User: The target is the C-terminal domain of a Paenibacillus beta-galactosidase.

Target sequence: MQSRLPAGVTAQLRTDGDSDYVFLLNFSGAVARVELDQNGYVDVESGKVVTGQVELPVNGAYILRRNANTVQK

Starting nanobody, numbered sequentially: QVQLVESGGGSAQPGGSLRLSCAVSGSISNILFMGWFRQAPGKQRELVARINSDNGGTNYADSVKGRFTISRDNGWNTVYLQSNSLKPEDSAVYYCNVFRADIEGVSLRNYWGQGTQVTVSS

Here is the predicted structure of the unmutated complex.
């Protein structure tokens, strides 16, 4: 068994077929910054577009929505 | 670093089958999904099929449901696309894709193979 994220940061993905929801959770004990790929992401809680990176406070979480059927790169 | 190598493309008759394989090497931890996209000339790259790494759930484009099956080995080193009942509209370059949360730098990244051509005669 080996960890591949910084200690205490997790990422999971769920989809409804049209949108992907990326769940980021930070139990690391410190502020964590997660770089996003070039897909368009919306923070589900605030409704705001997010790009570049998101900053997770200690014990914080984001649910980021993106289009499931179109992937830039 | 993730490297993807597709194989199994080629020519088929309508109604035929092809099995595409994608060998995944490098840093394979924290993969969120693995899958296949395709791109026909003059069109955007579109999802064909993918499999969620943590629960094994699958998602298919409507145009391939019931005909294509995605699967993977236990180690996530290889993902497969069994493509049955092929139609001329399935002709495209098929790309293997991995979406991963990279440990170094804590980033969400897409990785793509070089593509393998599938051609179904009309």
């Amino acid at each position: 068994m080996q960890s591949r994220l910084p200690a205490g940061v997790t990422a999971q993905l769920r989809t409804d077929g049209d949108s992907d929801y990326v769940f980021l959770l930070n139990f690391s004990g410190a502020v964590a910054r997660v770089e996003l790929d070039q897909n368009g992401y919306v923070d589900v809680e605030s409704g705001k577009v997010v790009t570049g990176q998101v900053e997770l406070p200690v014990n914080g979480a984001y649910i980021l929505r993106r289009n499931a059927n179109t992937v830039q790169k | 670093q993730v490297q993807l190598v597709e194989s199994g493309g080629g020519s088929a008759q309508p109604g035929g089958s092809l099995r595409l394989s994608c060998a995944v090497s490098g840093s394979i931890s924290n993969i969120l999904f693995m899958g296949w996209f395709r791109q026909a000339p003059g069109k955007q790259r579109e999802l064909v099929a993918r499999i969620n790494s943590d629960n094994g759930g699958t998602n298919y484009a409507d145009s391939v449901k019931g005909r294509f099956t995605i699967s993977r080995d236990n180690g996530w080193n290889t993902v497969y696309l069994q493509s049955n009942s092929l139609k001329p509209e399935d002709s495209a370059v098929y790309y293997c894709n991995v979406f991963r949360a990279d440990i170094e730098g804590v980033s969400l990244r897409n990785y793509w193979g070089q593509g393998t051509q599938v051609t179904v005669s009309s």

Advisor: None of these binders has been made or assayed; all structures and binding effects are predictions.

User: In the first round, would swapping N59G in the nanobody's CDR2, with F99Y and N110H in CDR3, weaken or strengthen predicted binding?

Advisor: Weaken it, most likely. Originally, N59 grazes target G17, F99 packs against target L13 and R66, and N110 hydrogen-bonds to target D37. The variant has no reliable pose, so no single swap can be blamed.

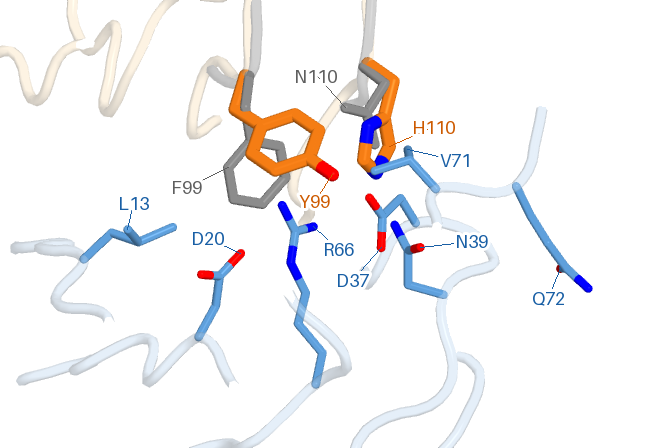
F99Y and N110H overlaid on the earlier pose near target L13, D37 and R66, with old side chains gray, new ones orange and target residues blue. Throughout, dashed lines are the polar contacts of just the one model drawn; the text counts only contacts that most of the models share.

User: Is F33V in CDR1 with V106S in CDR3 worth pursuing?

Advisor: Yes, it is predicted to bind better and becomes the current lead. V33 touches target L13 more lightly than phenylalanine. S106 gives up packing on target P6 and V34 but keeps the backbone hydrogen bond to target E35. Binder F99 gains contact with target V22, so smaller side chains may let the loops settle differently.

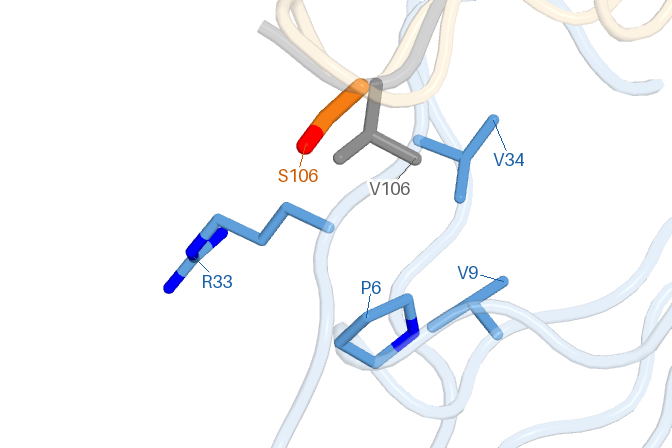
V106S beside target P6, V9 and V34.

User: Does D54F in CDR2 retain less computed affinity than the current lead?

Advisor: Yes, less is predicted. The aspartate forms a salt bridge with target R14, whereas phenylalanine rests against target Q12. That packing apparently cannot replace the charge pair.

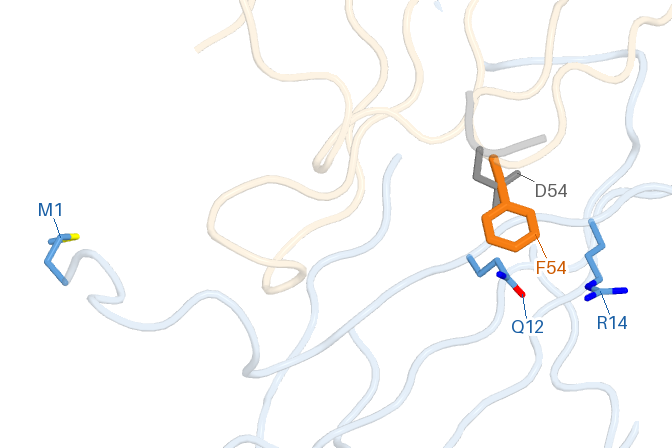
D54F beside target Q12 and R14.

User: Would N30V and I31N in CDR1, plus A101L in CDR3, disrupt binding?

Advisor: No, modelled binding improves, and all three carry forward. Position 30 contributes little contact either way. Unlike the isoleucine, N31 engages the target, hydrogen-bonding to the A11 backbone and packing on Q12. Where alanine only brushes target A11, L101 packs against it and target L5. Either gain could explain the result.

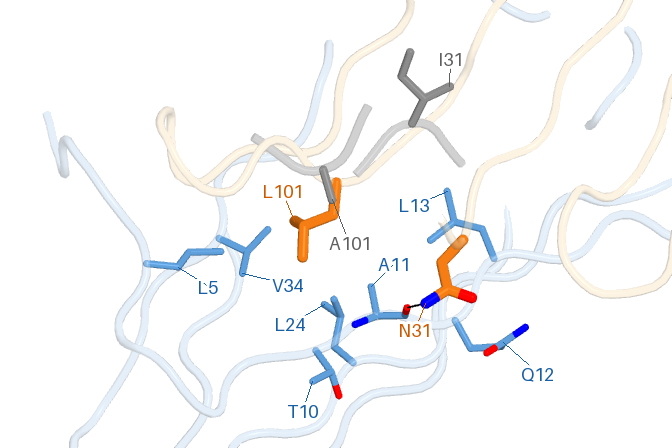
A101L and I31N beside target L5, A11 and Q12.

User: Is R50N in CDR2 predicted to weaken or strengthen binding?

Advisor: Weaken it greatly, most likely. R50 packs on target T15 and forms a salt bridge with target D20, despite lying near the like-charged target R66. Asparagine yields no dependable pose, suggesting that arginine's reach and charge matter.

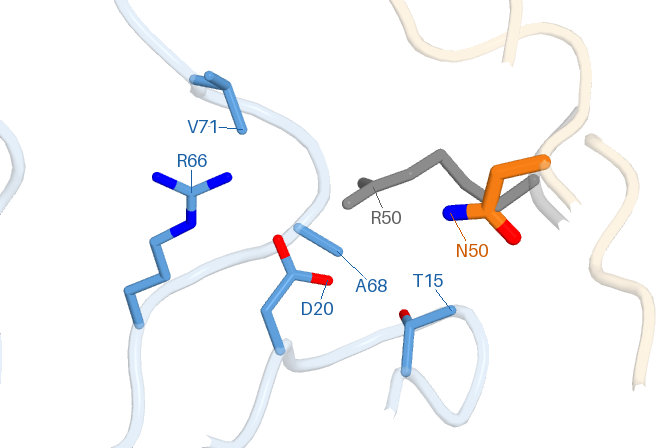
R50N overlaid on the earlier pose near target T15, D20 and R66.

User: Is E104D in CDR3 worth pursuing?

Advisor: Not for binding, which is predicted to stay about level, so E104 stays. The shorter aspartate loses the salt bridge, packing and backbone hydrogen bond with target R4. Binder L101 meanwhile trades target L5 for V9, T10 and L24, perhaps compensating.

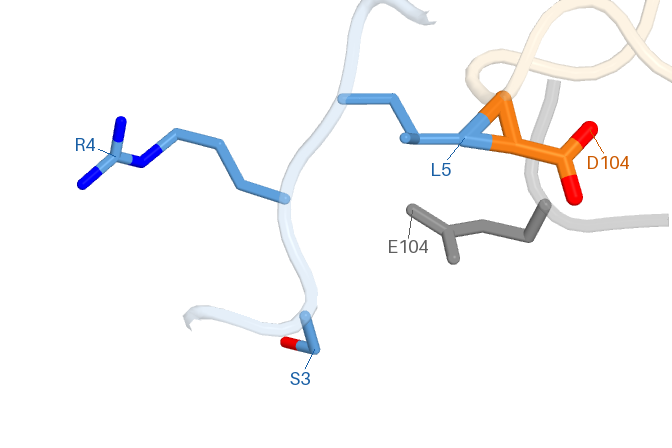
E104D beside target S3, R4 and L5.

User: Does N31F with V33Y in CDR1 and L108W in CDR3 retain less modelled affinity?

Advisor: Yes, far less is expected, and no convincing pose emerges. In the current lead, N31 bonds to target A11, V33 lies along target L13, R14 and T15, and L108 nestles against target V22, L36 and Y41. Three bulky rings may crowd these sites.

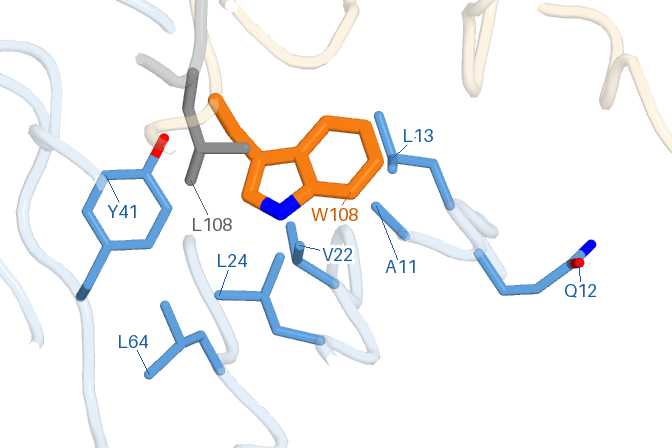
L108W overlaid on the earlier pose near target V22, L24 and Y41.

User: Would V33I in CDR1 with I103L in CDR3 disrupt binding?

Advisor: No, predicted binding looks undisturbed, though neither swap is kept. I33 preserves valine's contacts and adds target D20. L103 loses packing on target R4 but keeps both packing and a backbone hydrogen bond with target L5. Both sites seem to accept similar aliphatic side chains.

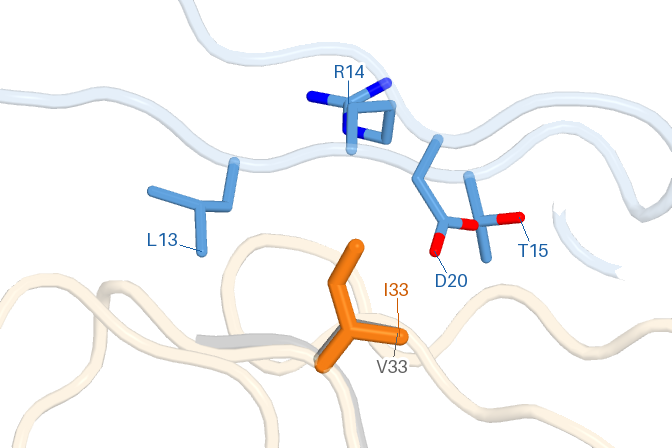
V33I beside target L13, R14, T15 and D20.

User: Would L32Y in CDR1, with R100Y and L101G in CDR3, weaken or strengthen computed binding?

Advisor: Weaken it greatly, most likely. L32 and R100 only skim target L13, and the tyrosines add no contact. Glycine removes L101's packing on target L5 and A11, and binder N31 loses its hydrogen bond. The missing leucine is a plausible cause, though it is not isolated.

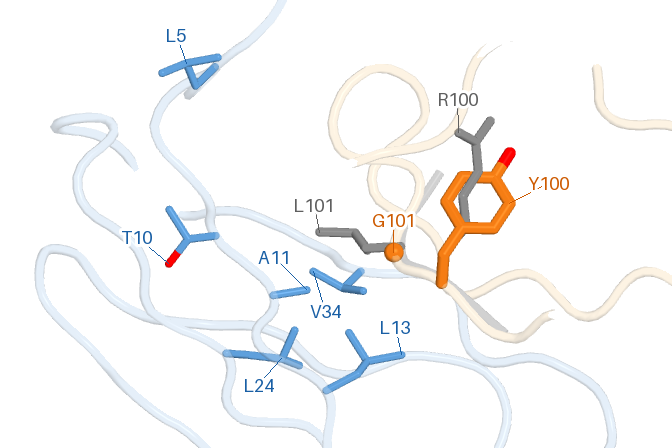
L101G and R100Y beside target L5, A11 and L13.

User: Is the CDR3 combination of F99L, I103M and S107G worth pursuing?

Advisor: No, it is predicted to bind far worse, with no trustworthy pose. In the current lead, I103 contacts target R4 and L5, S107 contacts target E35, and F99 sits among target L13, D20, V22, Y41 and R66. Leucine may underfill that space, and glycine may loosen the loop.

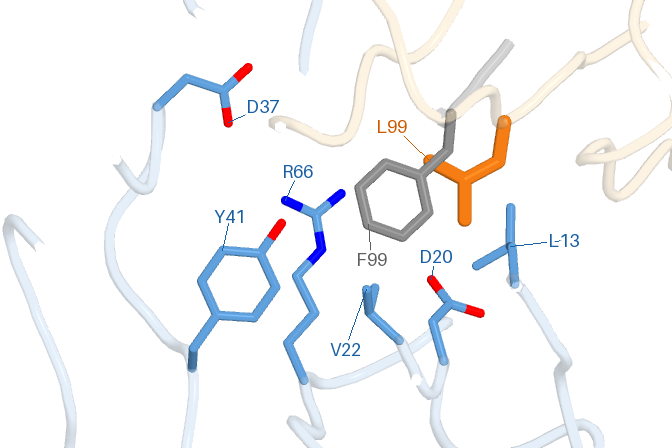
F99L beside target L13, D20, V22, Y41 and R66.

User: Does N31V in CDR1 with F99Y in CDR3 retain less predicted affinity?

Advisor: Yes, far less is expected, and the pose is uncertain. Valine's side chain cannot make N31's hydrogen bond to target A11, while tyrosine adds a hydroxyl at F99's closely surrounded site. Either might be responsible.

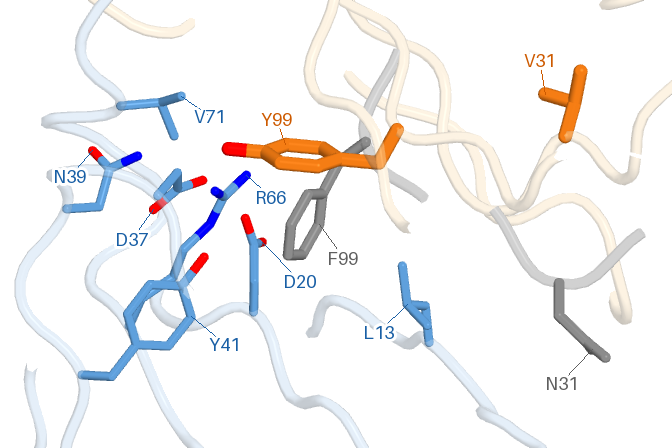
F99Y and N31V overlaid on the earlier pose, with target L13, D20, Y41 and R66 shown.

User: Would N55Y in CDR2 disrupt binding?

Advisor: Yes, severely, by prediction. Tyrosine packs on target R14, which asparagine hardly reaches. However, over in CDR3, I103 loses its backbone bond to target L5 and E104 its salt bridge to target R4. The local contacts do not explain these distant losses.

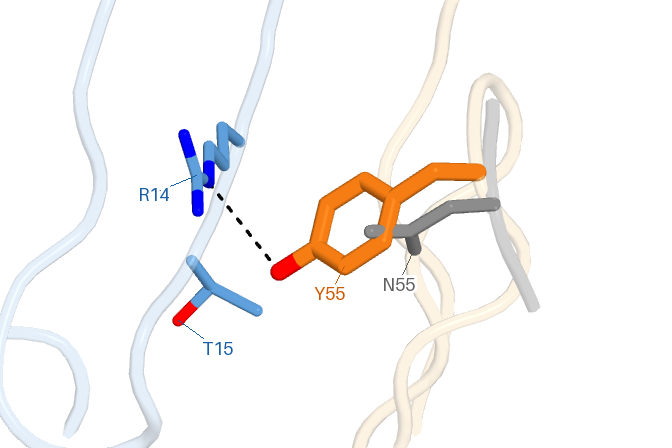
N55Y beside target R14 and T15.

User: Is N110D in CDR3 predicted to weaken or strengthen binding?

Advisor: Strengthen it, most likely, and the variant becomes the current lead. N110 hydrogen-bonds to target D37 and R66 and touches target V71. Aspartate forms a salt bridge with that arginine, which apparently outweighs having a like charge near target D37.

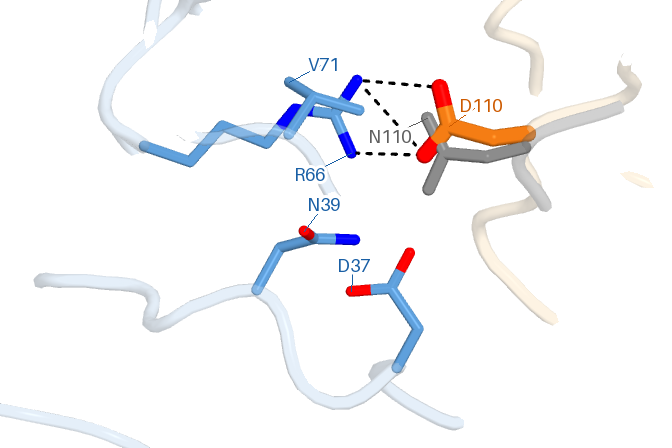
N110D beside target D37, R66 and V71.

User: Is D54N in CDR2 with F99Y in CDR3 worth pursuing?

Advisor: No, modelled binding is worse. Neutral N54 loses the salt bridge to target R14 and the hydrogen bond to target Q12. Y99 hydrogen-bonds to target Y41 but leaves target D20. The pose shifts, pulling binder V33 and R50 off target T15. The lost charge may contribute, as with D54F.

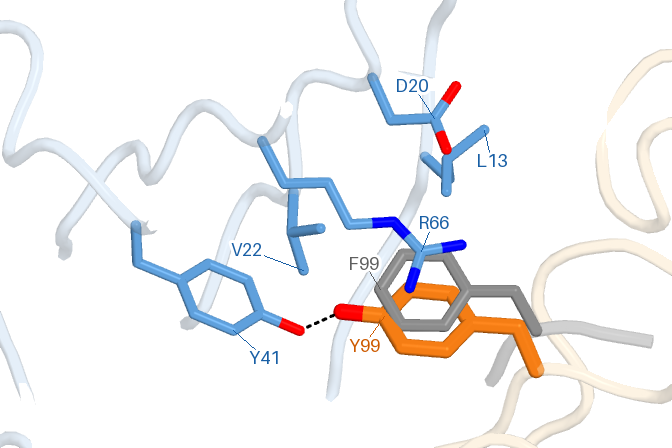
F99Y beside target D20, V22, Y41 and R66.

User: Does D54E in CDR2 with F99M in CDR3 retain less computed affinity?

Advisor: Yes, far less is predicted. The longer glutamate keeps the charge but misses target R14 and only grazes target Q12. M99 keeps target L13 and R66 but loses target D20 and V22. Shape probably matters at one or both sites.

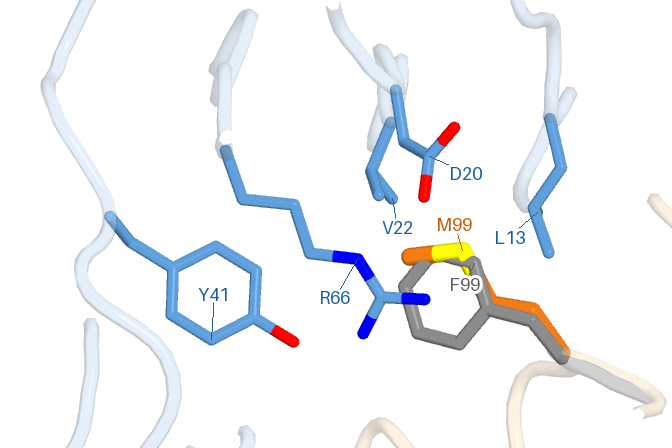
F99M beside target L13, D20, V22 and R66.

User: Would I103M alone in CDR3 disrupt binding?

Advisor: No, computed binding is about the same, and I103 stays. Methionine drops the contact with target R4 but keeps the packing and backbone bond with target L5. This points toward F99L or S107G as the trouble in the earlier triple swap.

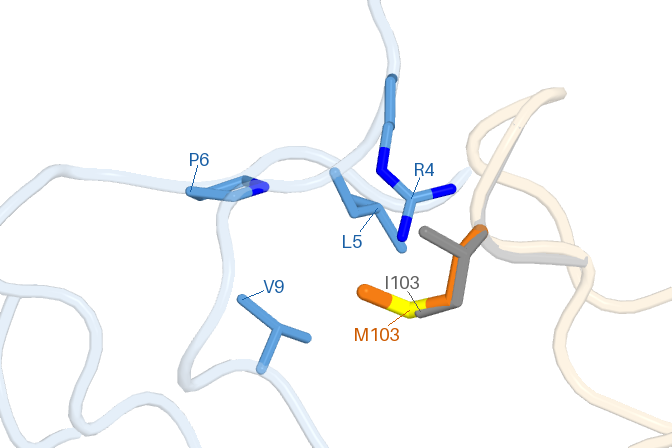
I103M beside target R4, L5 and P6.

User: Which design is best overall?

Advisor: The one carrying N30V, I31N, F33V, A101L, V106S and N110D. It has a confident modelled interface and is predicted to bind far better than the start.

Final sequence: QVQLVESGGGSAQPGGSLRLSCAVSGSISVNLVMGWFRQAPGKQRELVARINSDNGGTNYADSVKGRFTISRDNGWNTVYLQSNSLKPEDSAVYYCNVFRLDIEGSSLRDYWGQGTQVTVSS

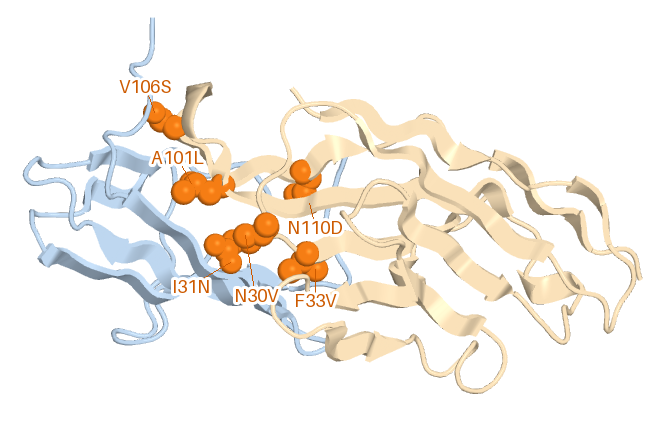
The final complex, with the target pale blue, the binder pale orange and side chains changed from the start as orange spheres.

User: What does this target want from a binder?

Advisor: The predictions favor three charge pairs: binder R50 with target D20, D54 with target R14, and D110 with target R66. Single swaps support each, whereas the salt bridge from binder E104 appears dispensable.

They also favor hydrophobic packing along the target's strands, with F99 against target L13 and V22, L101 against target A11 and L24, L108 against target V22 and Y41, and valine or isoleucine at binder position 33. Binder N31 supplies a hydrogen bond to the target A11 backbone. These preferences rest on combined swaps, so they are less certain.

In CDR3, backbone hydrogen bonds tie binder position 103 to target L5, and positions 106 and 108 to target E35. Isoleucine, leucine or methionine suits 103, and serine suffices at 106.

The predictions argue against shortening and neutralizing binder R50, replacing D54, or putting tyrosine at 55. Every variant that replaces F99 or introduces glycine also fares worse, although always alongside other swaps.